Interviewer: The target is beta-hydroxyacyl-ACP dehydratase from Paenibacillus: MYTYNDIINILAPHTSNILVDKILYFEHGKYIYVLKNVSISDMSFLKKDTKLYSSNLFLVIESLYQSTMLFCDLSGLSKEITNIQLGSVETTIQPGDTLCIEVKVIEKSNHLMRLEGRVMKEGQIIFNPKIAIKVN

The starting minibinder is: MIKYNGDIRQIGKGKFRLDLFIENENNITVYESKIVFEDSIKPVIEEFEELLEEQIEKLEELEEE

Structure prediction before any mutation:
Amino acid sequence: MYTYNDIINILAPHTSNILVDKILYFEHGKYIYVLKNVSISDMSFLKKDTKLYSSNLFLVIESLYQSTMLFCDLSGLSKEITNIQLGSVETTIQPGDTLCIEVKVIEKSNHLMRLEGRVMKEGQIIFNPKIAIKVN
Amino acid sequence: MIKYNGDIRQIGKGKFRLDLFIENENNITVYESKIVFEDSIKPVIEEFEELLEEQIEKLEELEEE
């Protein structure tokens, strides 16, 4: 079981604004599931008074990045991301929403590890990126 | 209703390529690509987010025509 302090300690080198609230499940070298409760302050953190969909994308990308860093750190894996295939996002996120974010290994070779991200709201995938990490 | 797709890819040491496609709810589209020189992905993500914001403004201008 991981505490919020564990999340803070791991993510502090990577961001000044921690978005991951809780680790729901973790399997070393395989996957992580995290929880994000969307708050009003998350929107003001993005600073940009942009259209709602712009704020949704920023929040989703940052939350995915932090979830990936958390997974890689806990698994003792490389954190050198070389590619992010974002995919499409067609839904709106608002304060009060709860997101479940999954990062899982789908392929690993001598030089490259591929991860799949799934950001889910109310049981629906709203963001499904592919991530490549350089393995040394 | 907004559809977007994007790619952030390292194409050399300290060099990334960004590709962004957006289609708004009126089927007006923009596509843009950018080369970014950064040592790691974090500042590149920030550049991608700036690119996204710029292209959304461009879509709004095109829709008003």
């Amino acid at each position: 079981m991981y505490t919020y302090n564990d999340i803070i300690n791991i993510l502090a080198p990577h961001t000044s604004n921690i978005l991951v609230d809780k680790i729901l499940y973790f399997e070393h070298g395989k996957y992580i599931y995290v929880l994000k409760n969307v708050s009003i302050s998350d929107m003001s953190f993005l600073k940009k008074d942009t259209k709602l969909y712009s704020s949704n994308l920023f929040l989703v990308i940052e939350s995915l990045y932090q979830s990936t860093m958390l997974f890689c750190d806990l698994s003792g894996l490389s954190k050198e991301i070389t590619n992010i295939q974002l995919g499409s996002v067609e839904t709106t996120i608002q304060p009060g929403d709860t997101l479940c974010i999954e990062v899982k290994v789908i392929e690993k070779s001598n030089h490259l590890m591929r991860l799949e991200g799934r950001v889910m709201k109310e049981g629906q995938i709203i963001f499904n990126p592919k991530i490549a990490i350089k393995v040394n | 209703m907004i559809k977007y797709n994007g790619d952030i890819r390292q194409i050399g040491k300290g060099k990334f390529r960004l590709d962004l496609f957006i289609e708004n709810e009126n089927n007006i589209t923009v596509y843009e690509s950018k080369i970014v020189f950064e040592d790691s992905i974090k500042p590149v993500i920030e550049e991608f987010e700036e690119l996204l914001e710029e292209q959304i403004e461009k879509l709004e201008e095109l829709e008003e025509e």

Designer: All structures and outcomes here are model predictions, untested by experiment.

Interviewer: Should the binder mutations Met1 to Gly, Ile2 to Leu and Glu49 to His go into affinity maturation?

Designer: Yes; they are predicted to boost binding, and this becomes the current lead. On the binder's helix, Glu49 sits near the target's Glu62, another negative charge. His49 keeps the packing against target Phe58 without that repulsion, a plausible explanation, though the two loop mutations may contribute.

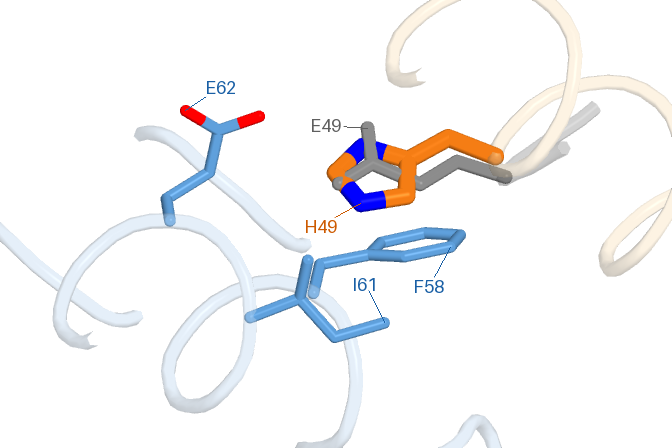
Glu49 to His, with the old side chain gray, the new one orange, and target Phe58, Ile61 and Glu62 blue. The close-ups each come from a single predicted structure, whose polar contacts are dashed; the description keeps to bonds found in a majority of the models.

Interviewer: Can Ile8 to Val, Phe48 to Tyr and Glu53 to Arg be regarded as beneficial?

Designer: No, they are predicted to be highly detrimental, leaving no reliable binding arrangement. The lead's Phe48 rests against target Ile61 and Leu86, a greasy patch that may dislike a hydroxyl, but no mutation is isolated.

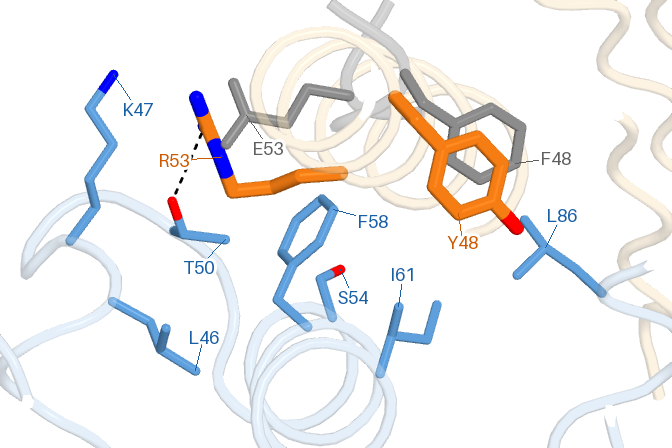
Glu53 to Arg and Phe48 to Tyr, with target Ser54, Phe58, Ile61 and Leu86.

Interviewer: Is binding enhanced by Leu2 to Met and Gly6 to Asn?

Designer: No, predicted binding is greatly diminished. Met2 only grazes target Tyr53, where leucine packs. Asn6 keeps the strand's backbone hydrogen bond to target Leu86 and adds side-chain contact, perhaps crowding a spot suited to glycine.

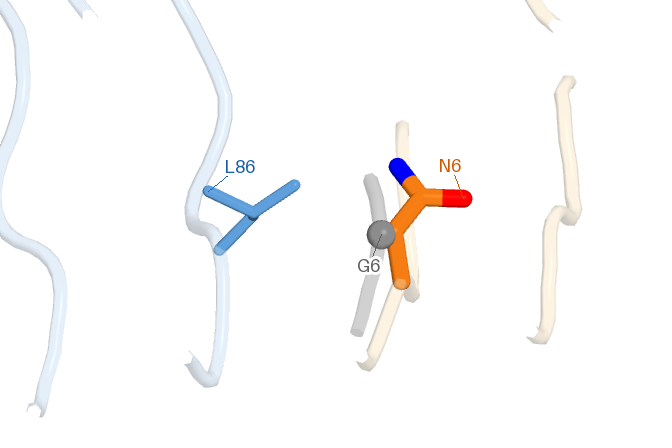
Gly6 to Asn beside target Leu86.

Interviewer: Claim: Tyr4 to Arg, Phe16 to Arg and His49 to Asn make a better binder. Agree or disagree?

Designer: Disagree; it is expected to bind far worse, and its placement is uncertain. In the lead, Tyr4 covers target Leu57 and Val89, hydrophobic residues that probably suit a ring better than a charge. The other mutations may also hurt.

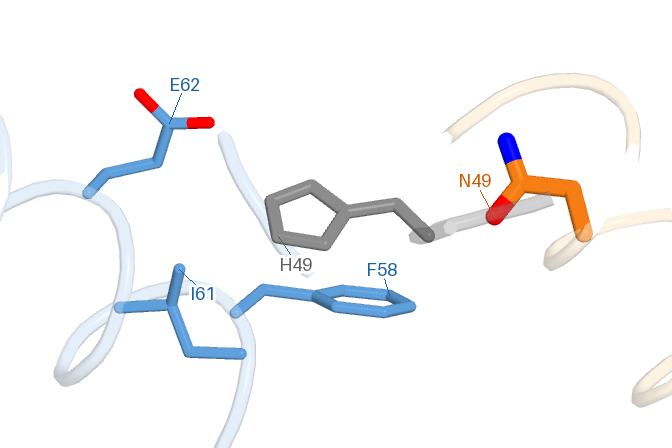
His49 to Asn, overlaid on the lead's pose, with target Phe58, Ile61 and Glu62.

Interviewer: Should Tyr4 to His, Asn5 to Asp and Asp7 to Leu go forward?

Designer: No; they severely undermine modelled binding. Asp5 gains hydrogen bonds to target Gln85 and Gly87, but His4 loses both packing and backbone pairing with target Val89, and Leu7 drops the hydrogen bond to target Asn83. The strand seems less well seated.

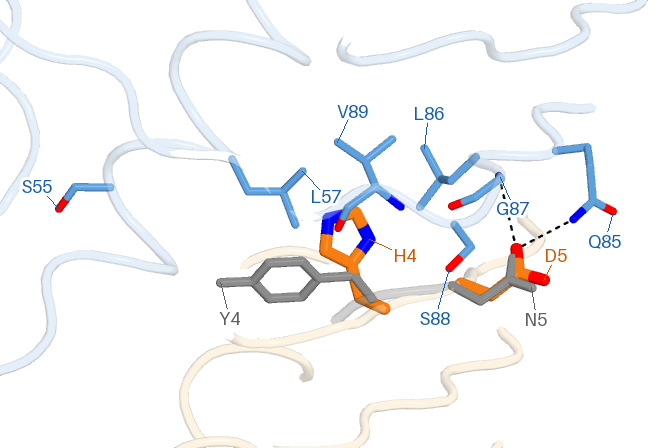
Tyr4 to His and Asn5 to Asp, with target Leu57, Gln85, Gly87 and Val89.

Interviewer: Are Ile8 to Glu and Glu60 to Arg beneficial for engaging the target?

Designer: No, they are computed to be very detrimental, with no dependable complex. The lead's Ile8 pairs backbone to backbone with target Ile84, and a charge beside that hydrophobic residue could be costly.

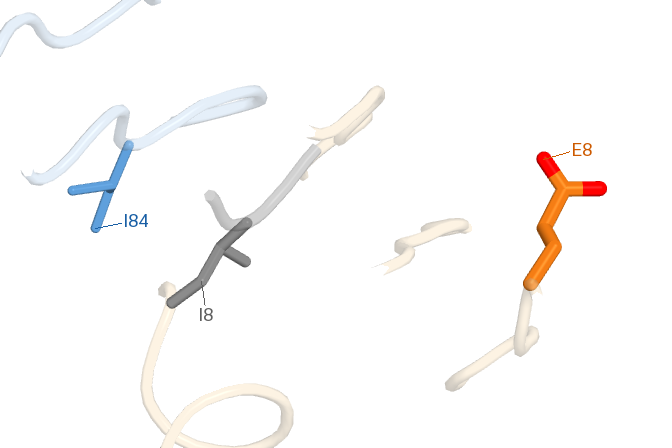
Ile8 to Glu, overlaid on the lead's pose, beside target Ile84.

Interviewer: Do Asp7 to Asn, Gln10 to Tyr and Glu60 to Tyr enhance binding?

Designer: No, predicted binding is essentially unaltered, so the lead stays. Asn7 still hydrogen-bonds to target Asn83, and Tyr10 retains the backbone bond and packing with target Thr82. Tyr60 largely leaves target Lys51, at no apparent cost.

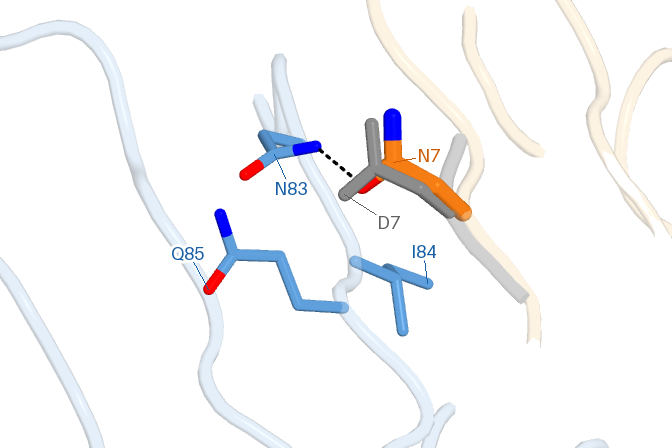
Asp7 to Asn, with target Asn83, Ile84 and Gln85.

Interviewer: Claim: Tyr4 to Phe with Glu53 to Ala beats the current lead. Agree?

Designer: Disagree; modelled binding is far worse, with no trustworthy placement. The lead's Glu53 has no stable target contact, so suspicion falls on the lost hydroxyl, although Tyr4's packing and backbone bond don't explain why it would matter.

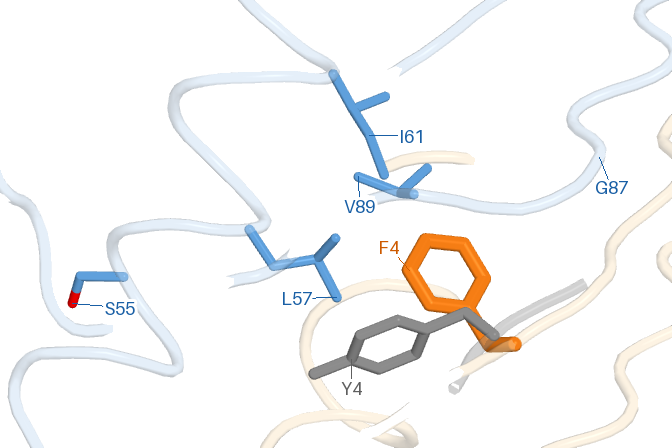
Tyr4 to Phe, with target Ser55, Leu57 and Val89.

Interviewer: Should Phe16 to Trp and Ile41 to Met be kept?

Designer: Yes; they are expected to boost binding and join the lead. On the second strand, Trp16 packs against target Thr82, which phenylalanine only brushes. On the helix, Met41 keeps target Ile81 and Ile84 and also reaches Tyr65 and Asn83. The extra reach of either could help.

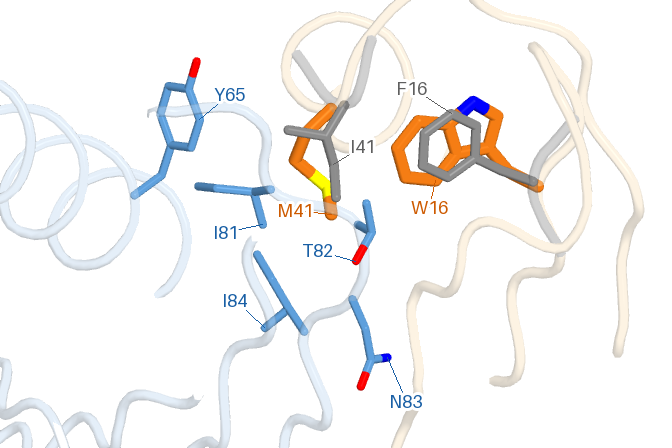
Ile41 to Met and Phe16 to Trp, with target Tyr65 and Ile81 through Ile84.

Interviewer: Can Leu2 to Ile, Arg9 to Val and Trp16 to Arg be considered beneficial?

Designer: No, the prediction is sharply worse, with no convincing docking. The mutations remove the side chains lying against target Asn83 and Thr82, Arg9 and Trp16. That seems a likelier cause than restoring the original Ile2.

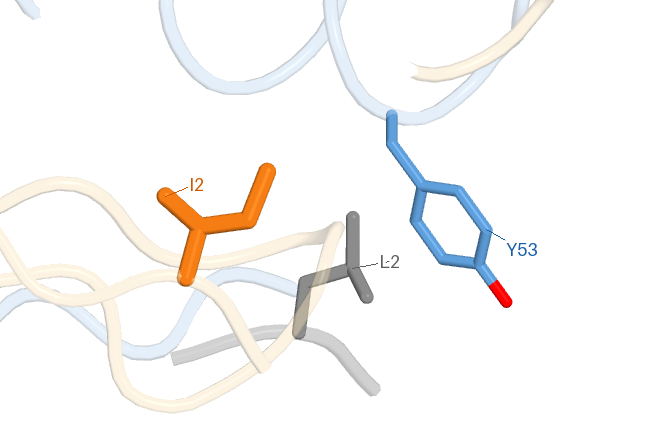
Leu2 to Ile, overlaid on the lead's pose, beside target Tyr53.

Interviewer: Is binding enhanced by Phe48 to His, Glu53 to Thr and Glu60 to Arg?

Designer: No, computed binding is greatly diminished and the geometry unresolved. Both glutamates have little target contact in the lead, so I suspect the smaller, polar His48 covers target Ile61 and Leu86 poorly.

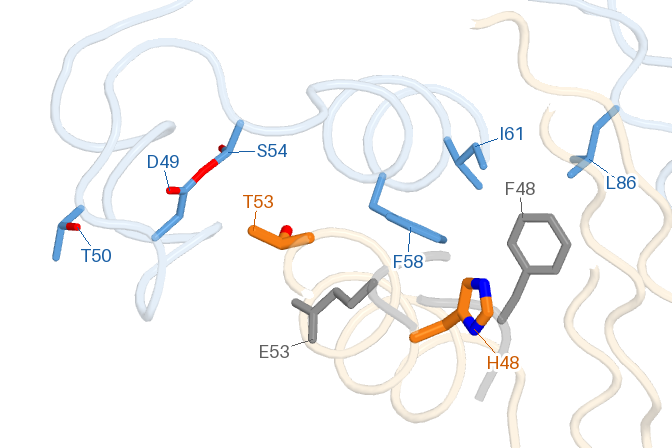
Glu53 to Thr and Phe48 to His, with target Thr50, Ser54, Ile61 and Leu86.

Interviewer: Claim: Ile8 to Leu, Gln10 to Asn and Glu60 to Phe improve on the lead. Agree?

Designer: Disagree; predicted binding is far worse, without a credible complex. Binder positions 8 and 10 pair with target Ile84 and Thr82 through backbone atoms, which these conservative swaps retain, so the contacts don't explain it.

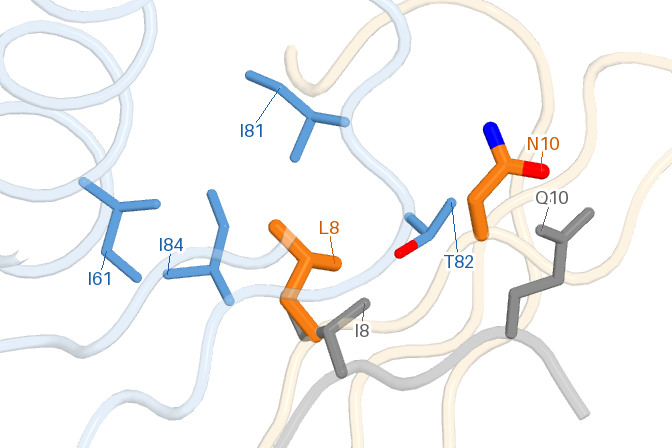
Ile8 to Leu and Gln10 to Asn, with target Ile61, Ile81, Thr82 and Ile84.

Interviewer: Should Gly6 to Leu, Asp7 to Ser and Phe48 to Leu go forward?

Designer: No; they badly undermine predicted binding. Leu6 reaches target Leu57, Ile61 and Leu86, but Leu48 hardly meets that patch, and hydrogen bonds to target Asn83 disappear. Binder Tyr4 also loses contacts, suggesting the added bulk unsettles the strand.

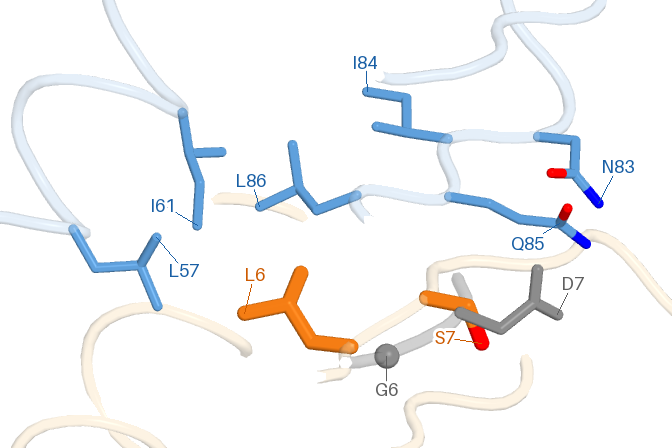
Gly6 to Leu and Asp7 to Ser, with target Leu57, Ile61, Asn83 and Leu86.

Interviewer: Are Ile8 to Leu, Arg9 to Lys and Leu52 to Thr beneficial?

Designer: Yes, they are predicted to be, and this becomes the current lead. Leu8 keeps its backbone bonds and adds packing against target Leu86, Lys9 stays on target Asn83, and Thr52 gives up most of leucine's contact. Elsewhere, binder Lys3 gains a salt bridge to target Glu90, and binder Glu53 a hydrogen bond to target Ser54. Leu8 also appears in a much poorer round, so its value may depend on its companions.

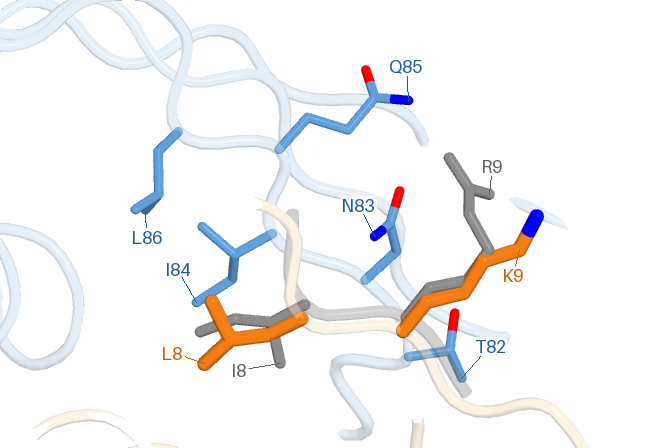
Ile8 to Leu and Arg9 to Lys, with target Thr82 through Leu86.

Interviewer: Do Asp7 to Glu and Glu53 to Asn enhance binding?

Designer: No, modelled binding is essentially unaltered, and neither is kept. Their hydrogen bonds to target Asn83 and Ser54 persist. Glu7 adds packing on target Asn83 and Gln85, perhaps offset by losses such as binder Lys3's salt bridge.

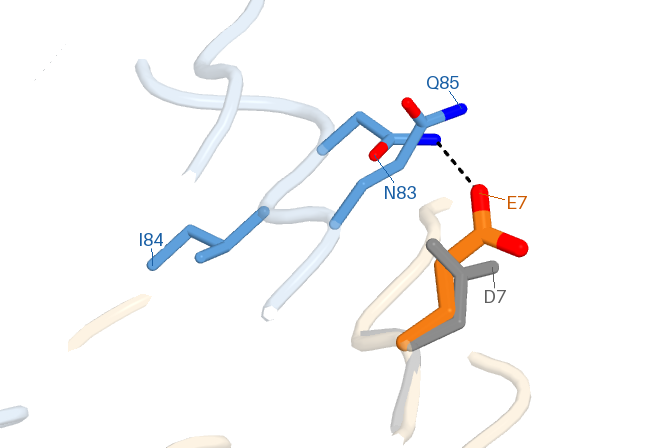
Asp7 to Glu, with target Asn83, Ile84 and Gln85.

Interviewer: Claim: Lys42 to His with Glu53 to Asn makes a better binder. Agree?

Designer: Disagree; it is predicted to be about equal, so the lead stands. His42 stays against target Tyr65 and trades a salt bridge with target Glu62 for hydrogen bonds to Glu62 and Thr15, apparently an even exchange.

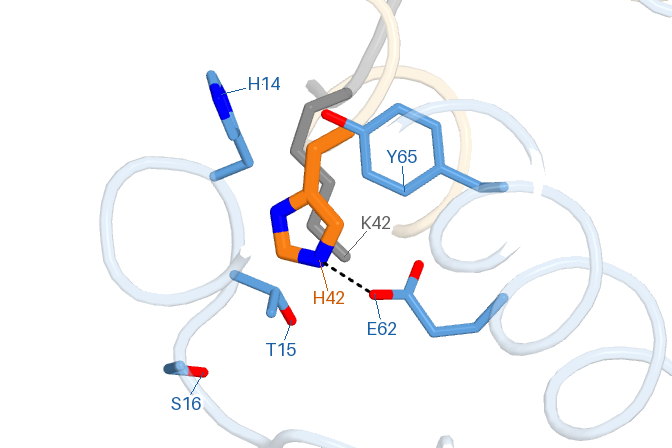
Lys42 to His, with target Thr15, Glu62 and Tyr65.

Interviewer: Which design comes out best overall?

Designer: The current lead, predicted to bind far better than the start. It carries Gly1, Leu2, Leu8, Lys9, Trp16, Met41, His49 and Thr52: GLKYNGDLKQIGKGKWRLDLFIENENNITVYESKIVFEDSMKPVIEEFHELTEEQIEKLEELEEE

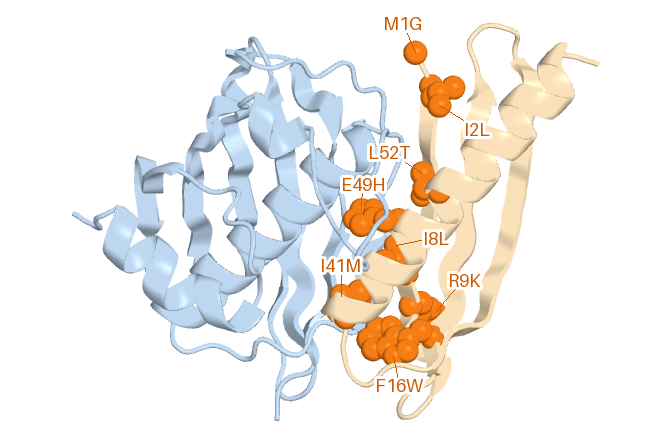
The final complex, target pale blue and binder pale orange, with side chains that differ from the start as orange spheres.

Interviewer: What does this target want from a binder?

Designer: The predictions favor a binder strand whose positions 4, 6, 8 and 10 pair with the backbone of target Val89, Leu86, Ile84 and Thr82. They prefer tyrosine at 4, glycine at 6, a side chain at 7 that hydrogen-bonds to target Asn83, leucine or isoleucine at 8, and a large aromatic at 16.

On the helix, they favor hydrophobic Met41, Ile45 and Phe48 over the patch around target Ile61, Ile84 and Leu86. Near target Glu62, they favor lysine or histidine at 42, and histidine over glutamate at 49. They disfavor replacing binder Tyr4 or Phe48, enlarging Gly6, and placing charge at 8 or 16. Since every round combines mutations, these preferences remain inferences.